The target was the transcription elongation factor GreA/GreB C-terminal domain-containing protein from Methylophaga.

Target sequence: MQTTSAFWFFIYVEVISVTIQPDIIISSLDLERLEALLGSFSAFNTLSNLNLEEELERATVVDSRHVPENVVSMNSTVQLSLSSSEAPFYVTLVYPKDVREDGSTLSILSPIGTALLGMKQGDEIYWPNPGGKNIKVRIENILYQPERSGDYHR

Starting minibinder sequence: SLDFSNITDENWFKVQLIFAREYDALLRGAAGELSPAETRRRVGALQREVEGVVEQDRREQEAAAQ

All structures and binding outcomes described here were computed, not measured.

The first step introduced p.Asp9Ser, and the predicted complex appeared less stable than the starting one. Asp9, early in the binder's first helix, had hydrogen-bonded to target Ser84 and Asn129. Serine kept the Asn129 bond and the packing against target Ile135 but lost Ser84, suggesting that it was too short to bridge the site. The starting sequence remained the working design.

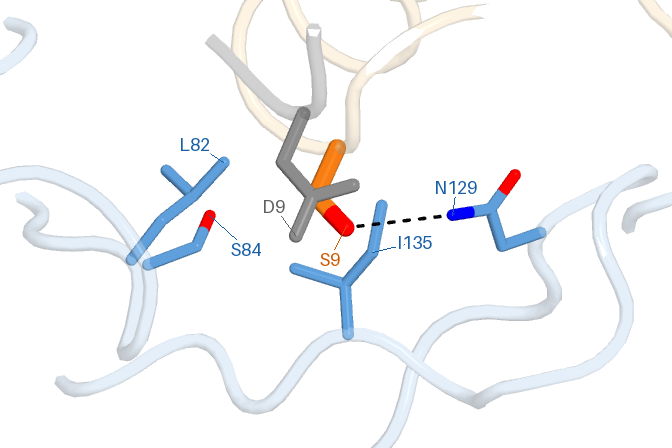
The p.Asp9Ser site, with the old side chain in gray, the new one in orange, and target Leu82, Ser84, Asn129 and Ile135 in blue. Throughout, dashed lines are the polar contacts of just the one model drawn; only those that persist from model to model count as bonds in the text.

For p.Gln47Trp, in the binder's second helix, the predicted binding was essentially unchanged. Glutamine had rested against target Trp8, whereas tryptophan met target Ala6, and other binder residues lost touch with target Thr4 and Tyr12. The larger ring apparently rearranged contacts without net benefit, and it was not kept.

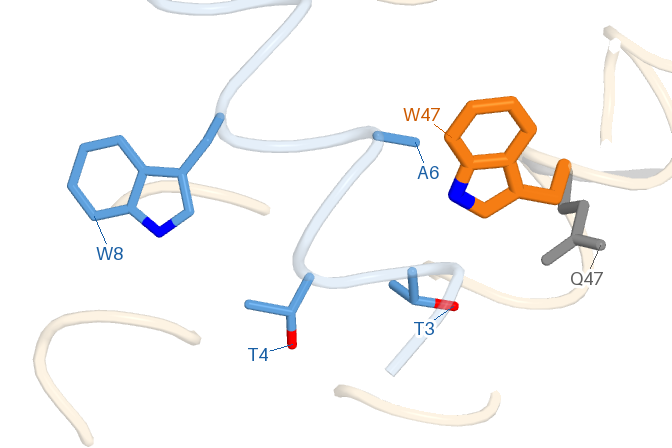
The mutation p.Gln47Trp beside target Thr4, Ala6 and Trp8.

The next step paired p.Glu10Tyr with p.Ala20Pro, and the prediction was, in short, far worse. Binder Glu10 had hydrogen-bonded to target Ser85, while Ala20 only grazed the target. No reliable bound arrangement emerged for the mutant. Proline could have disrupted the first helix, since it lacks a backbone amide hydrogen, but its effect could not be separated from tyrosine's. Both were dropped.

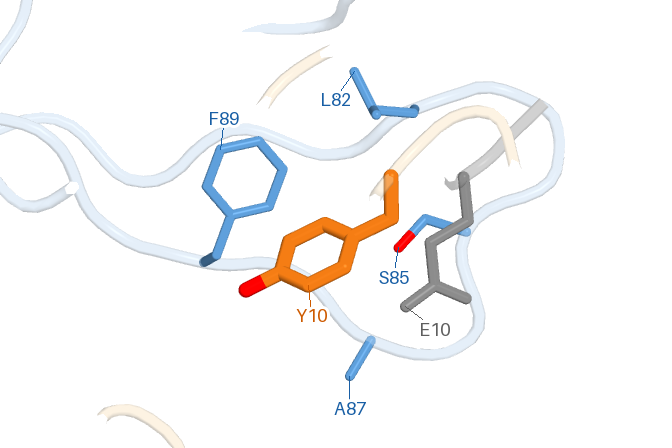
The mutation p.Glu10Tyr with target Leu82, Ser85, Ala87 and Phe89.

With p.Arg21Ile, the modelling indicated that binding would probably be compromised. Arginine in the first helix had lain against target Glu101, and isoleucine touched target Gly103 instead. Despite some new packing elsewhere, binder Asp9 lost target Ser84, and binder Glu38 came near the like-charged target Glu101. A long, positive side chain seemed better suited to this acidic loop, and Arg21 stayed.

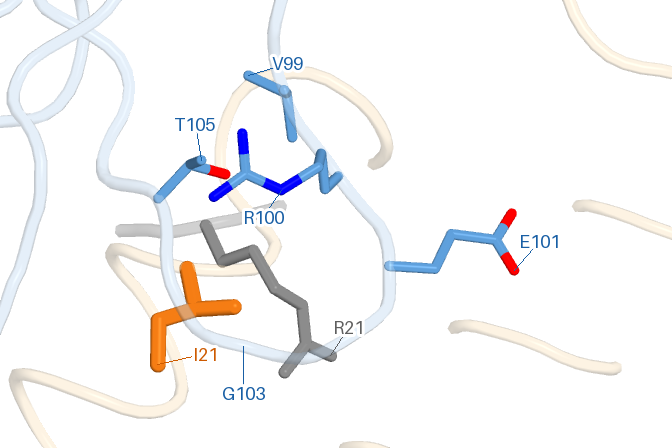
The mutation p.Arg21Ile near target Val99, Glu101 and Gly103.

Carrying p.Phe19Trp and p.Ala20Met together, the modelled complex appeared more stable than that of the working design. The binder shifted, and its residue 19 exchanged target Trp8 and Tyr12 for Phe10. Where alanine had hardly reached the target, Met20 lay against target Leu106, Ser110, Pro111, Ile112 and Trp127. A flexible, nonpolar side chain filling this largely hydrophobic space was a plausible source of the gain, although neither mutation was tested alone. Both entered the working design.

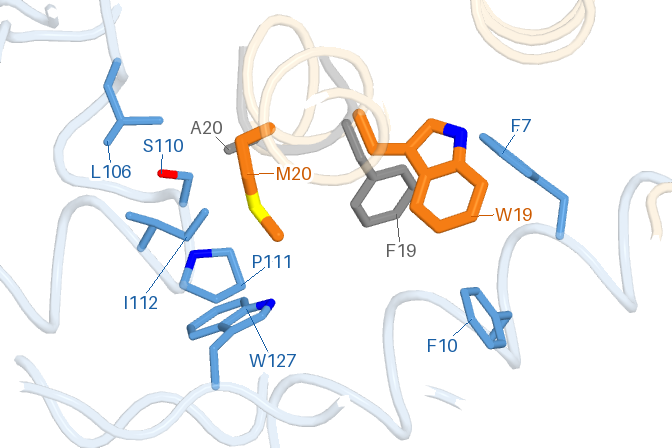
The mutations p.Phe19Trp and p.Ala20Met among target Phe10, Leu106, Pro111, Ile112 and Trp127.

On this new background, p.Asp9Phe greatly weakened predicted binding. The binder could no longer be placed with confidence, so there were no dependable new contacts to examine. A phenyl ring cannot reproduce aspartate's hydrogen bonds to target Ser84 and Asn129, which probably contributed. The mutation was discarded.

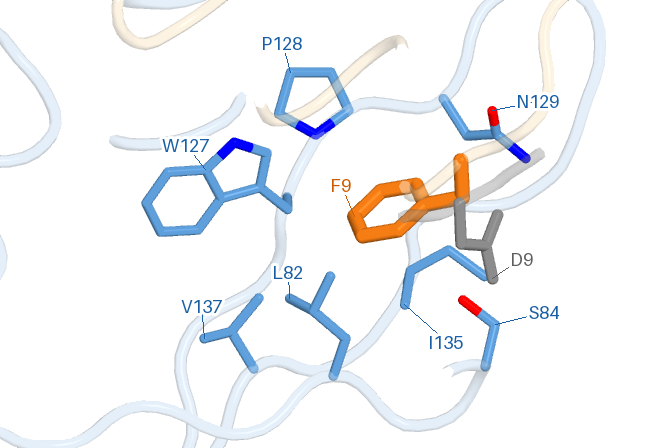
The mutation p.Asp9Phe with target Ser84, Trp127, Asn129 and Ile135.

The computed verdict on p.Asp9Trp was, put briefly, much worse. Again no trustworthy pose replaced the one in which aspartate linked target Ser84 and Asn129. Taken with serine and phenylalanine, this suggested that the position needed a compact hydrogen-bond acceptor of sufficient reach, even with the hydrophobic target Ile135 alongside. Asp9 was retained.

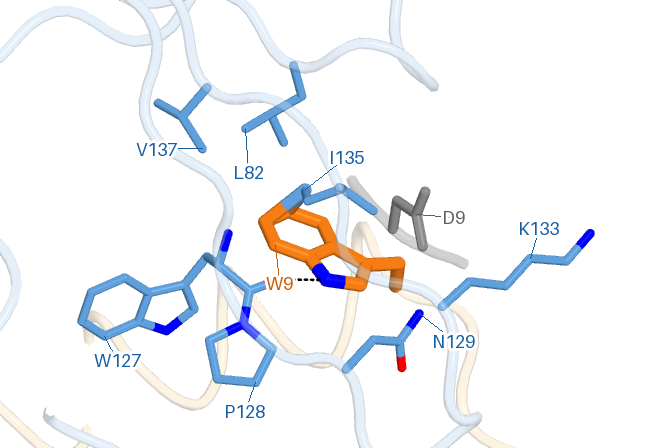
The mutation p.Asp9Trp near target Trp127, Asn129, Lys133 and Ile135.

Introducing p.Leu17Thr was predicted to compromise binding severely. Leucine, midway along the first helix, had leaned on Phe89 in a target strand, and the threonine variant found no convincing fit. Threonine is shorter, more polar and less favorable in helices, any of which might have mattered. The working design kept leucine.

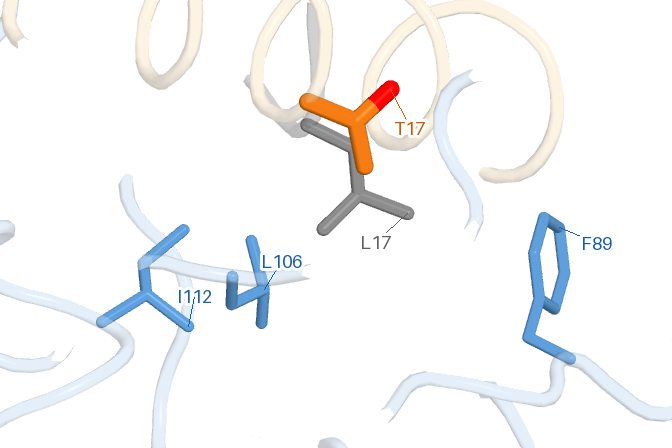
The mutation p.Leu17Thr facing target Phe89, Leu106 and Ile112.

With p.Leu17Arg at the same position, the computed complex appeared far less stable than the working design's. Its geometry was too uncertain to show what replaced leucine's contact with target Phe89. Since a short polar residue and a long charged one both fared badly, the likely need was nonpolar packing against that ring. Arginine was set aside.

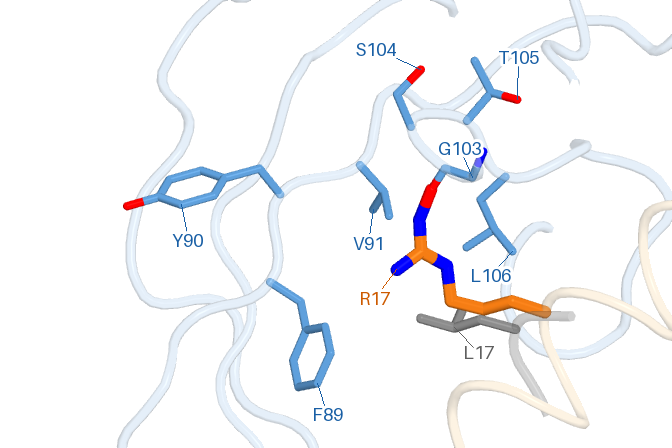
The mutation p.Leu17Arg beside target Phe89, Val91, Gly103 and Leu106.

For p.Lys14Leu, the computed binding call was sharply weakened. Binder Lys14, a helical turn from Leu17, had also touched target Phe89, but the mutant had no well-defined placement. Lysine can lay its long carbon chain along an aromatic ring while leaving its charge in water, which branched leucine might not have mimicked. The contacts did not settle the cause, and lysine stayed.

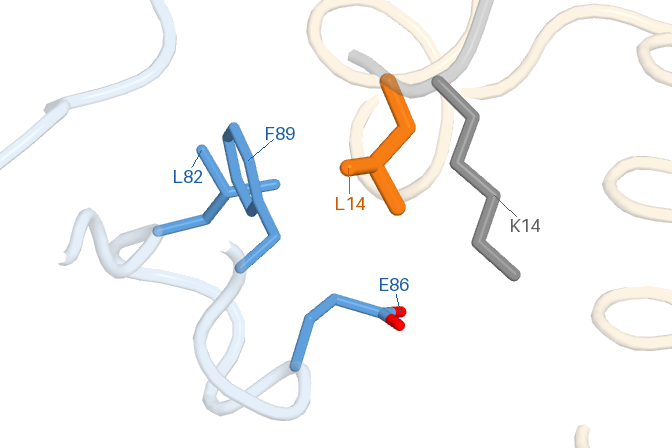
The mutation p.Lys14Leu with target Leu82, Glu86 and Phe89.

Combining p.Asp9Ser with p.Met20Lys gave a prediction best summed up as far worse. No credible docking remained. Serine had already cost the bond to target Ser84 in an earlier step, and lysine would have brought a charge to methionine's place among target Leu106, Pro111 and Ile112. Either or both could have done the damage, and neither was carried forward.

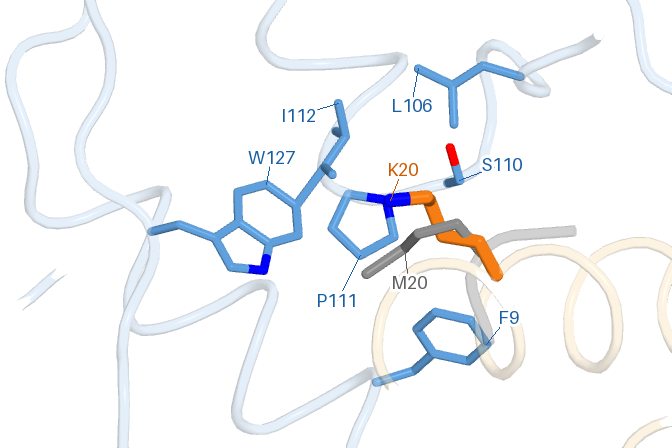
The mutation p.Met20Lys among target Phe9, Leu106, Pro111 and Ile112.

With p.Phe13Ile, the prediction was that binding would be more or less untouched. In the first helix, phenylalanine had nestled among target Leu80, Leu82, Phe89, Ile112, Ile135 and Val137. Isoleucine kept Leu82 and Phe89 and reached target Trp127 as the binder moved. Binder Gln16 lost its hydrogen bond to Trp127, while binder Arg21 gained one to the backbone of target Glu101. Such adjustments may have offset the smaller hydrophobic side chain, but with no clear gain, Phe13 remained.

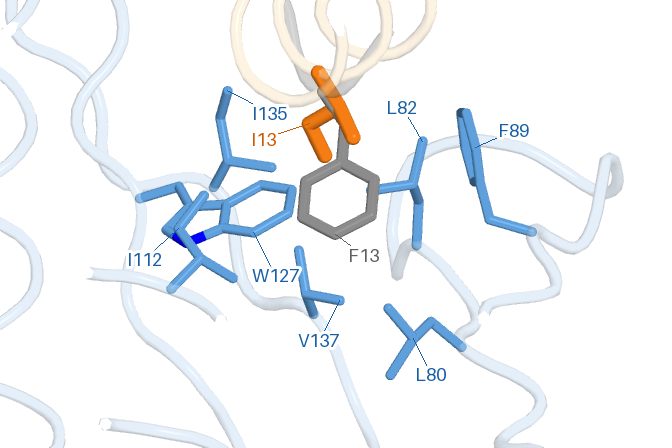
The mutation p.Phe13Ile among target Leu80, Leu82, Phe89, Trp127 and Val137.

Bearing p.Leu17Lys and p.Met20Phe, the predicted complex looked much less stable. Its contacts could not be assigned reliably. Lysine placed a charge where leucine had met target Phe89, echoing the earlier arginine, and rigid phenylalanine may have fitted less easily than methionine near target Pro111 and Ile112. The pair was dropped without revealing whether phenylalanine alone was tolerable.

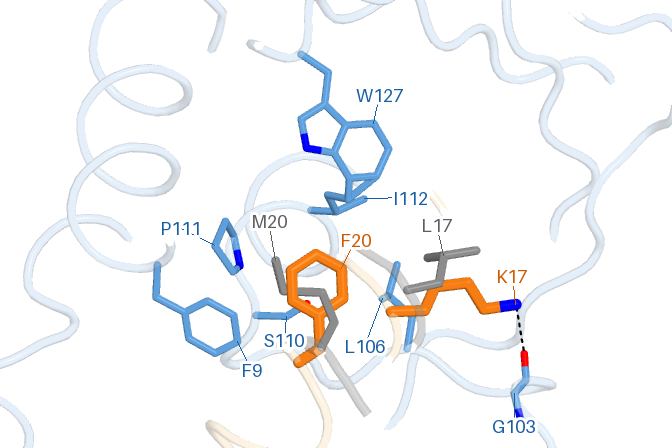
The mutations p.Leu17Lys and p.Met20Phe near target Gly103, Leu106, Pro111 and Ile112.

The mutation p.Arg21Tyr left predicted binding far weaker than the working design's. Arginine's contact with target Glu101 gave way to an unresolved binding mode. Like isoleucine, tyrosine removed both positive charge and flexibility, strengthening the inference that this target loop favored those properties. Arg21 was kept.

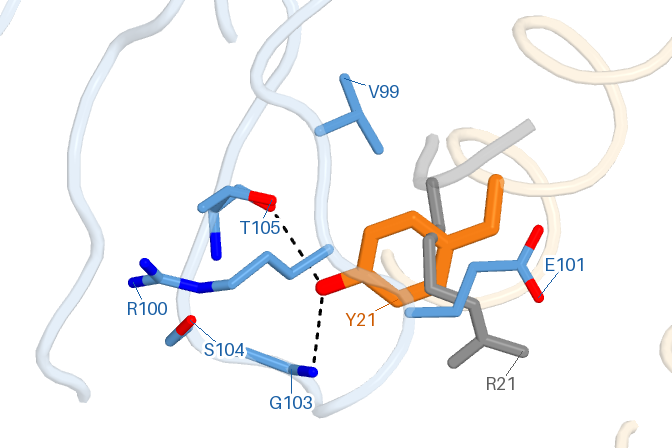
The mutation p.Arg21Tyr beside target Val99, Arg100, Glu101 and Gly103.

For p.Leu26Phe with p.Ala31Phe, the predicted effect was, in a word, neutral. Both lay late in the first helix, where residue 26 made no lasting target contact before or after. Ala31 had skimmed target Ala43 and Leu47, whereas Phe31 settled against target Phe41 and Phe44. The binder also shifted, and its Trp19 lost target Phe10, so gains and losses may have cancelled. Neither mutation was adopted.

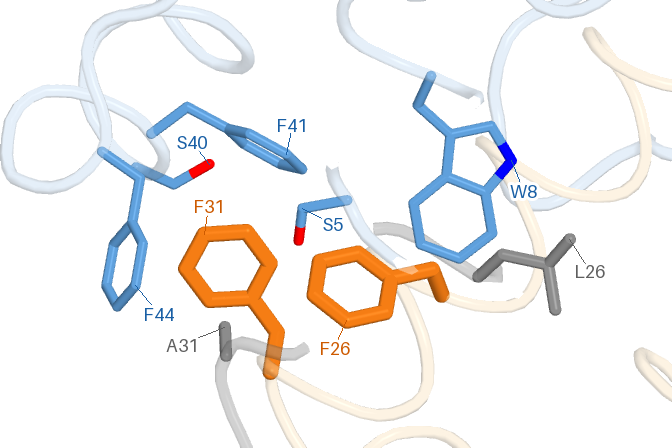
The mutations p.Leu26Phe and p.Ala31Phe with target Trp8, Phe41 and Phe44, the old binder overlaid on the new pose.

With p.Ala30Asn, the modelling indicated that binding would probably be improved. This first-helix residue stayed at the rim of the interface, brushing target Leu47 as alanine and target Phe44 as asparagine, so its own contacts explained little. Elsewhere, binder Tyr23 gained a hydrogen bond to target Thr46, binder Arg21 gained one to the backbone of target Glu101, and binder Glu22 no longer sat close to that glutamate's like charge. The benefit may therefore have been indirect. Asn30 joined the working design.

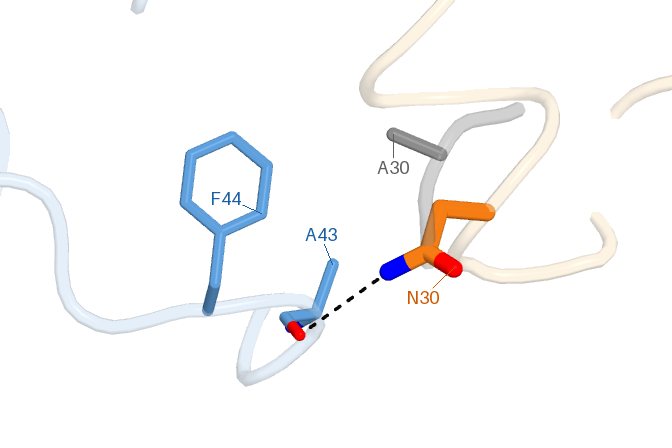
The mutation p.Ala30Asn beside target Ala43 and Phe44, the old binder overlaid on the new pose.

The best design overall carried p.Phe19Trp, p.Ala20Met and p.Ala30Asn. It was predicted to bind far better than the starting design, with a confidently modelled interface.

Final sequence: SLDFSNITDENWFKVQLIWMREYDALLRGNAGELSPAETRRRVGALQREVEGVVEQDRREQEAAAQ

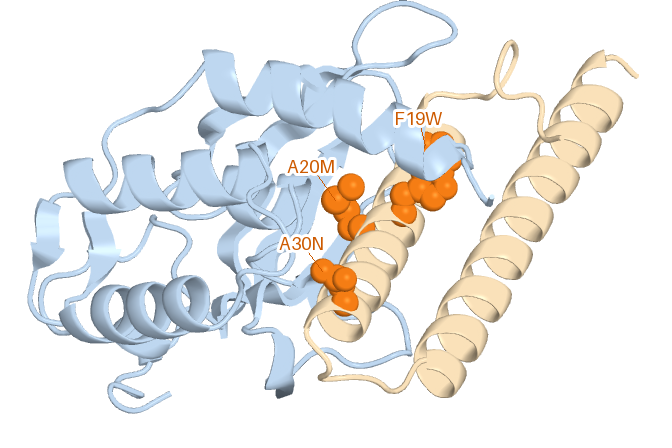
The whole final complex, with the target in pale blue, the binder in pale orange, and side chains that differ from the start as orange spheres.

The predictions favored an interface carried by the binder's first helix, with a hydrophobic center. Phe13 and Leu17 covered the target patch around Phe89, supported by Lys14, and isoleucine was tolerated at position 13. Trp19 and Met20 were favored as a pair, with tryptophan ending up against target Ala6 and Phe9 and methionine reaching target Leu106, Pro111 and Ile112.

Around that center, the models preferred specific polar residues on the binder: Asp9 bridging target Ser84 and Asn129, Arg21 beside target Glu101, and Asn30 at the rim. They argued against shortening Asp9 or making it aromatic, putting polar or charged residues at position 17, replacing Lys14 with leucine, or exchanging Arg21 for an uncharged, bulky residue. Proline, lysine and phenylalanine at position 20 were suspect, though each was tried only alongside another mutation. Extra aromatic bulk at binder positions 26, 31 and 47 brought no predicted advantage.